Designing a minibinder against a Pseudonocardia mobile element protein

The chemical problem at this site is to satisfy grease and charge together. Our target, a mobile element protein from an unclassified Pseudonocardia, or perhaps one domain of it, presents hydrophobic side chains, arginines and loop backbone close to one another. Everything I say about structures and binding comes from computation, and none of it is measured.

Here is the target: MSGGRALTLTAPDRAQLLRLAEGSSPTALRARIVLLSAEGLSVTAVAERLGTSRPTVATWRNRYLAEGPAGLRDSSRPGRPRTVDADAVVRTTLLEPPAVGRRWTCRGVASRLGISGATVARTWHEHGIVPFVPGPSASPSYPCWRRGR

And here is the starting binder: SQRAFEAEHRTLRAKAAEYRRRFPDSEIAEAAQSKLEEIASQGVNYEDEDQRDLMFDARNIINYLERQ

Predicted structure:
């Protein structure tokens, strides 16, 4: 029937993806991921080309394979894979203005996304996102996860 | 300090421009550059709390990009 899991675009889907890719929205990035994947670029090459992570590329490639262009919109699905939560954390932190106050906190991002503060803190650590720490003093004030070192 | 803030702004601005050149479709790199250009348009001023917030955000974006 179909050619398996290789990413092949129908002419209507390709046309739709090209239109979506023209913007600067999160959906545009996702469309570019699918378009480059269809050209045969590896997950790593797509991630480097687009300035995003390999898990993000894999997420949206797989979402497209499962749901077509409709799957590229912002996800509200329960039970999302951990890589989808991590992508949402990174993009909220880096691209969206904080809902309260002047800077995102782990609690703020966690509340915005409906996930645990521990997940936010872990994701920030894994991706080199530096939580706000007041001043340079040696106070034992820590990020929202509050553990260890 | 104002001198350190100006130096960091120059450094991050150069990095953001490099990432924009290497990854012209990167929304994340574009966001970093946009924040740093906003600081430049207002005149770099460490005492401006909004600029410190913009710098903090841009620094985090660049840190993220460098880990990729």

The binder has 68 residues, so any number from 90 upward belongs to the target. Binder helix 2 meets the target's Arg91 and Leu95. Helix 3 runs from Arg102 and Arg103, along the loop from Gly128 to Phe132, to a helical patch of Val90, Leu94 and His127. Each step mutates the best binder so far, which I call the template.

Step 1. The way I see it, Phe23→Trp is a predicted gain for binding. This binder loop position makes no lasting contact with the target with either ring, so the contacts don't explain the gain. Trp23 goes into the template.

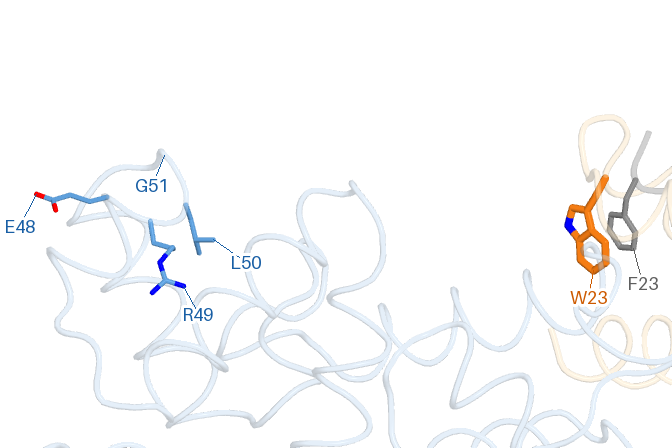
Phe23→Trp with target Glu48, Arg49, Leu50 and Gly51, showing the old side chain in gray, the new one in orange and the target in blue. Only one of the repeated predictions is pictured each time, with dashes for its possible hydrogen bonds; the text counts only contacts that most of the models share.

Step 2. With Asp53→Leu, the binder is predicted to bind the target more readily. The aspartate, on helix 3, forms salt bridges with Arg102 and Arg103. Leucine gives those up, but lies against both arginines, hydrogen-bonds to Arg103 through backbone and reaches Phe132. Salt bridges must pay for the water they displace, and here covering an aromatic ring seems the better bargain. We keep Leu53.

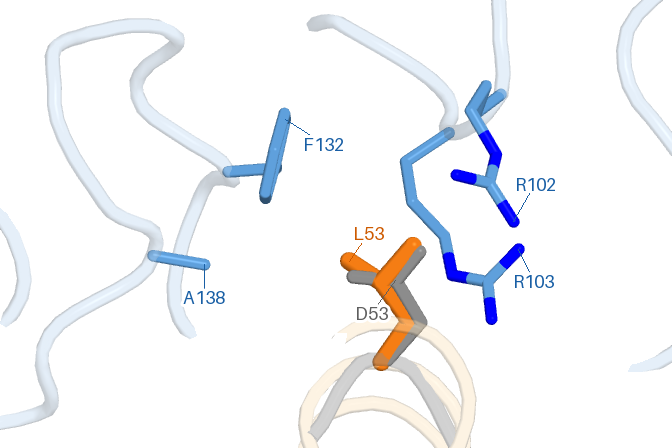
Asp53→Leu with target Arg102, Arg103 and Phe132, the old binder overlaid on the new pose.

Step 3. Now Asp57→Tyr: predicted binding goes down. One turn along the helix, this aspartate pairs with Arg103. Tyrosine trades that salt bridge for a hydrogen bond to the backbone of Arg102, while Leu53 loses Phe132 and Asn63 loses its hydrogen bond to Gly128. Both the missing charge and the added bulk may matter. Asp57 stays.

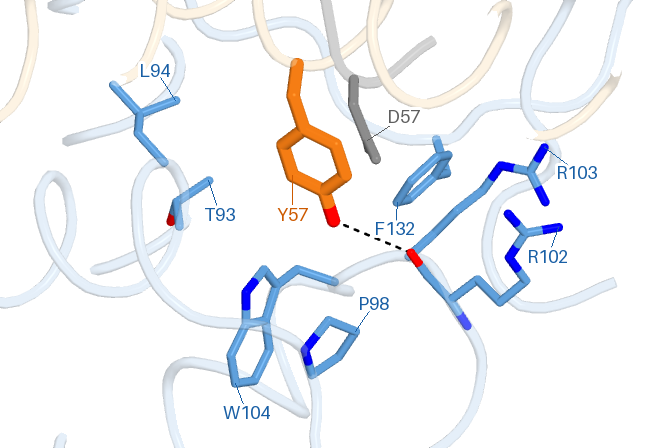
Asp57→Tyr with target residues including Arg102, Arg103, Trp104 and Phe132.

Step 4. All told, the Tyr64→Trp variant is predicted to bind much more weakly. Tyr64, late in helix 3, nestles against Val90, Leu94 and His127. With tryptophan, the binder cannot be placed reliably. Perhaps the larger ring doesn't fit, but there are no trustworthy new contacts to check. We retain the tyrosine.

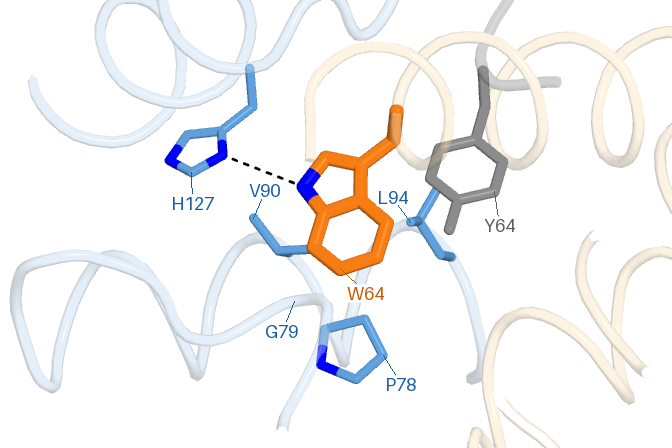
Tyr64→Trp with target residues including Val90, Leu94 and His127.

Step 5. In this binder, Phe56→Leu sharply reduces predicted binding. From the middle of helix 3, the phenylalanine covers Val130, Pro131 and Phe132. Leucine touches Val133 instead, the binder moves, and Leu53 comes off Phe132. New contacts from Asn60 to Val130 and from Arg67 to the Glu126 backbone don't compensate. I infer that this loop needs a broad, flat ring, and Phe56 remains.

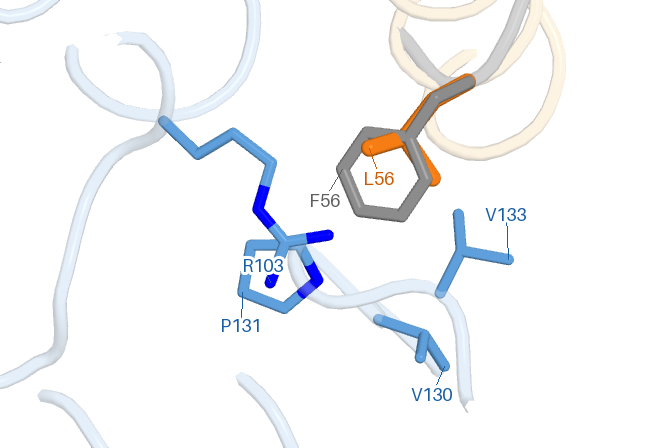
Phe56→Leu with target Arg103, Val130, Pro131 and Val133, the old binder overlaid on the new pose.

Step 6. As I read the prediction, Ile28→Ser is a large loss for binding. Isoleucine on helix 2 rests against Leu95. The small, polar serine only grazes it, and the binder repositions. That hydrophobic contact probably helps hold helix 2 in place, and the template keeps it.

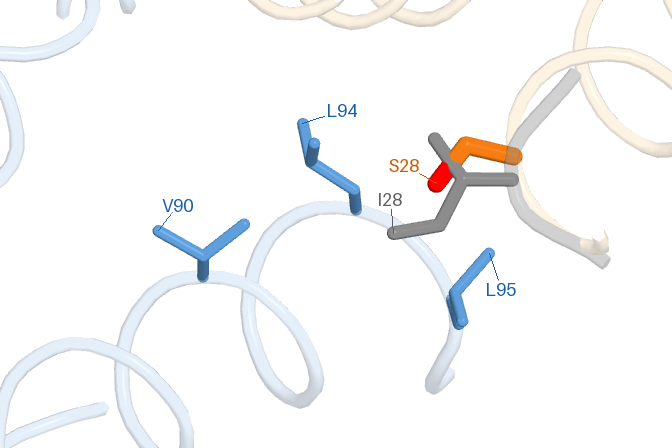
Ile28→Ser with target Val90, Leu94 and Leu95.

Step 7. Given Tyr64→Met, the binder is expected to bind far less readily. Tyrosine's contacts with Val90, Leu94 and His127 again give way to an uncertain placement. Neither a bigger ring nor a flexible chain substitutes, which suggests that this patch selects for shape beyond simple greasiness. Tyr64 stays.

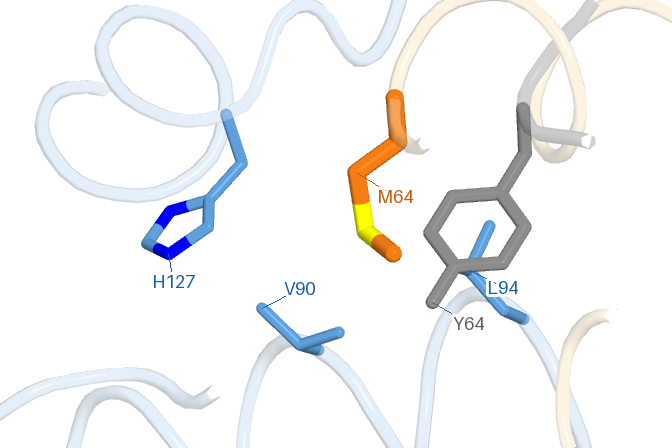
Tyr64→Met with target Val90, Leu94 and His127.

Step 8. Next, Arg59→Gly/Arg67→Glu: computed binding goes down. Both sit on helix 3. Position 59 has no persistent target contact before or after, although glycine generally destabilizes helices. Arg67 lies along His127 and Gly128, whereas glutamate keeps only His127. The binder shifts, and Asn60 picks up contact with Val130. This step alone can't divide the blame, and neither mutation is kept.

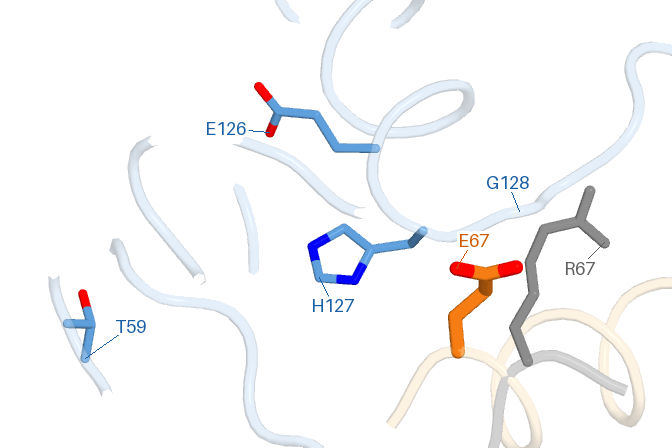
Arg67→Glu with target Thr59, Glu126, His127 and Gly128.

Step 9. Overall, the Phe56→Glu variant binds far more weakly in the model. Glutamate forms a salt bridge with Arg103 and still touches Phe132, but abandons Val130 and Pro131, even as Asn60 closes on Val130. As with leucine, losing the ring's broad coverage is the likely cost, and an ion pair doesn't repay it. The template is unchanged.

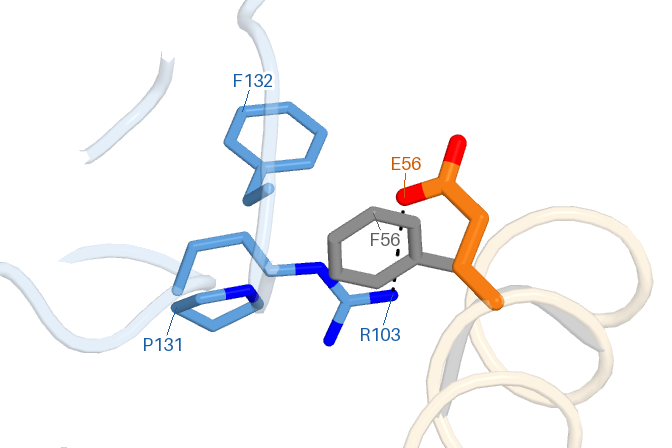
Phe56→Glu with target Arg103, Pro131 and Phe132, the old binder overlaid on the new pose.

Step 10. Here Ile61→Met boosts predicted binding. Both side chains reach from helix 3 to Leu94, but with methionine present, Ile28 reaches Leu94 too. The flexible, unbranched chain may let both binder helices settle around that leucine. Met61 joins the template.

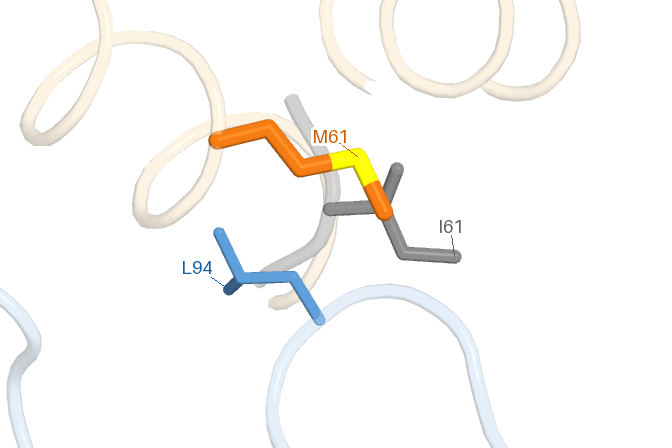
Ile61→Met with target Leu94.

Step 11. To my eye, Glu27→Asp/Asp50→Glu is a modelled gain for binding. The acid on helix 2 gets shorter and still pairs with Arg91, while the acid on helix 3 gets longer and still pairs with Arg102. The geometry may improve, but the partners are the same, and I can't credit either mutation alone. Both are carried forward.

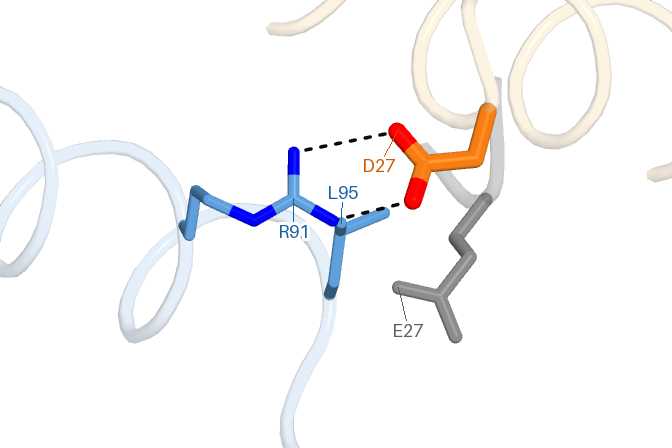
Glu27→Asp with target Arg91 and Leu95.

Step 12. With Glu66→Asp, the binder is predicted to bind about as before. Neither acid, near the end of helix 3, engages the target consistently. Phe56 loses touch with Val130, apparently at little cost. We stay with Glu66.

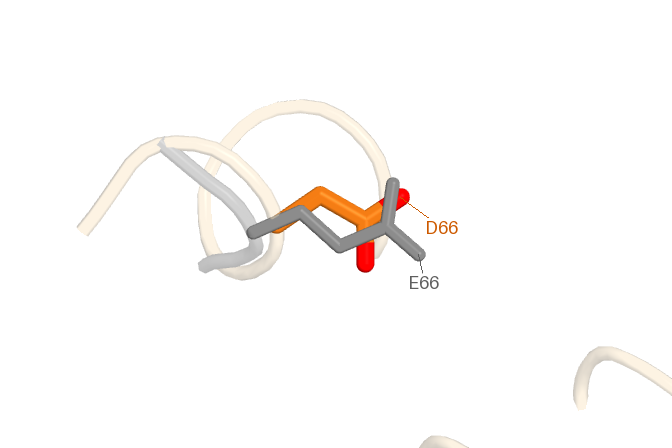
Glu66→Asp, with no target residue near enough to draw.

Step 13. Now Arg67→Glu by itself: predicted binding goes down. Once more, His127 is retained and Gly128 is lost. Arginine's longer reach may matter, or the acid may be unwelcome near the target's Glu126. This mutation could therefore account for step 8, though that doesn't clear the glycine. Arg67 stays.

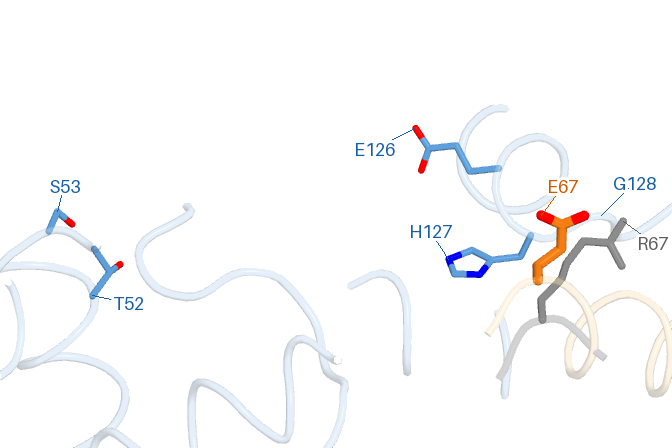
Arg67→Glu with target residues including Glu126, His127 and Gly128.

Step 14. Taken as a whole, the Asn63→Leu variant is computed to bind much more weakly. This helix 3 asparagine sits against Gly128 and hydrogen-bonds to its backbone. Leucine's side chain cannot make that bond and merely brushes His127, Gly128 and Val130, while Phe56 slips off Val130. The loop backbone seems to need a polar partner, so we keep Asn63.

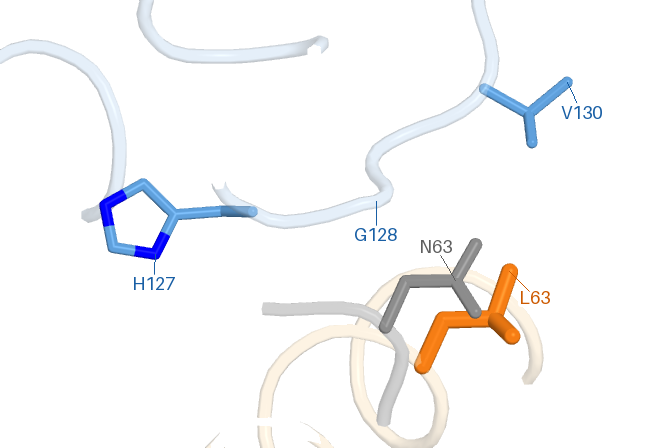
Asn63→Leu with target His127, Gly128 and Val130.

Step 15. In this binder, Ala31→Leu does not appreciably alter predicted binding. Alanine on helix 2 just skims Leu95, and leucine just skims Leu94 and Leu95. The extra carbons apparently bury little of the target. Ala31 remains.

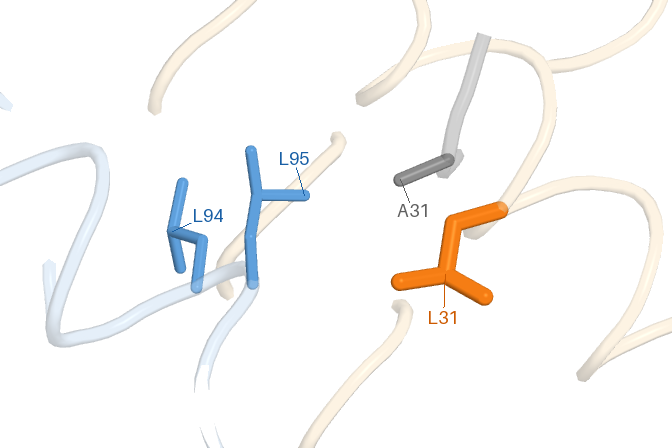
Ala31→Leu with target Leu94 and Leu95.

Step 16. The way I see it, Asp57→Arg is a large predicted loss for binding. Aspartate lies against Arg103 and pairs with its charge. Arginine, like tyrosine earlier, hydrogen-bonds to the Arg102 backbone instead. The binder shifts, Leu53 trades Phe132 for Arg102, and Phe56 leaves Val130. Both replacements remove the salt bridge, and repulsion between like charges may explain why this one fares worse. Asp57 is retained.

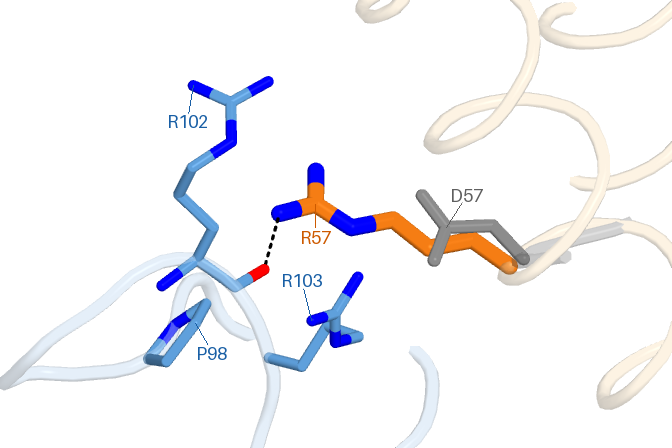
Asp57→Arg with target Pro98, Arg102 and Arg103.

Step 17. With Leu53→Asp, the binder is expected to bind far less readily. Reversing step 2 restores this position's salt bridges to Arg102 and Arg103, but sacrifices its contact with Phe132. Meanwhile Glu50 loses its bridge to Arg102, Asp57 no longer lies snugly against Arg103, and Phe56 loses Val130. The extra acid may simply compete with its neighbors for the same arginines. Leu53 stays.

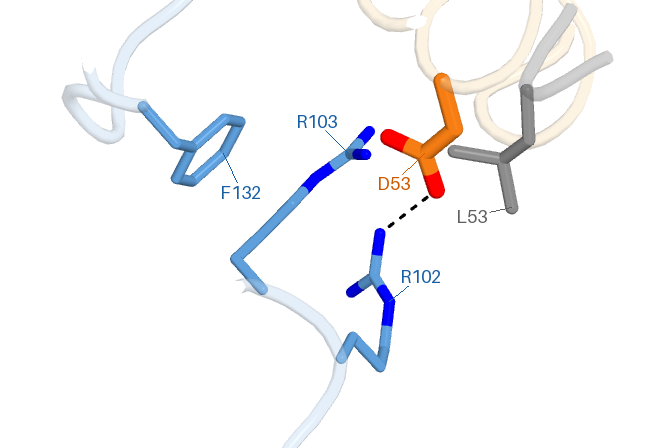
Leu53→Asp with target Arg102, Arg103 and Phe132.

The best design overall is the template from step 11, carrying Phe23→Trp/Glu27→Asp/Asp50→Glu/Asp53→Leu/Ile61→Met. It is predicted to bind far better than the starting binder, with a confidently modelled interface.

Here is its sequence: SQRAFEAEHRTLRAKAAEYRRRWPDSDIAEAAQSKLEEIASQGVNYEDEEQRLLMFDARNMINYLERQ

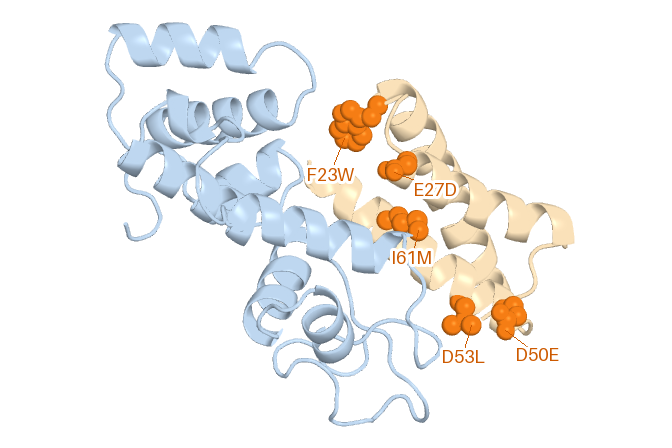
The final complex, with the target in pale blue, the binder in pale orange and the side chains that differ from the start as orange spheres.

So what does this target want? The predictions favor aromatic anchors on helix 3: phenylalanine at 56 across Val130, Pro131 and Phe132, and tyrosine at 64 against Val90, Leu94 and His127. Around them they favor aliphatic side chains, with Leu53 on Phe132, Met61 on Leu94, and Ile28 on Leu94 and Leu95.

They also favor acids facing the arginines: Asp27 for Arg91, Glu49 and Glu50 for Arg102, and Asp57 for Arg103. Asn63 and Asn60 hydrogen-bond to the backbone of Gly128 and Val130, respectively, and Arg67 covers His127 and Gly128. Positions 49 and 60 are never varied, so their roles rest on the modelled contacts alone.

The predictions argue against replacing either anchor, a small polar residue at 28, a bulky or positive one at 57, and a greasy one at 63. They also disfavor acids at 53, 56 and 67. Even beside an arginine, a new salt bridge appears to be a poor trade when it costs hydrophobic contact.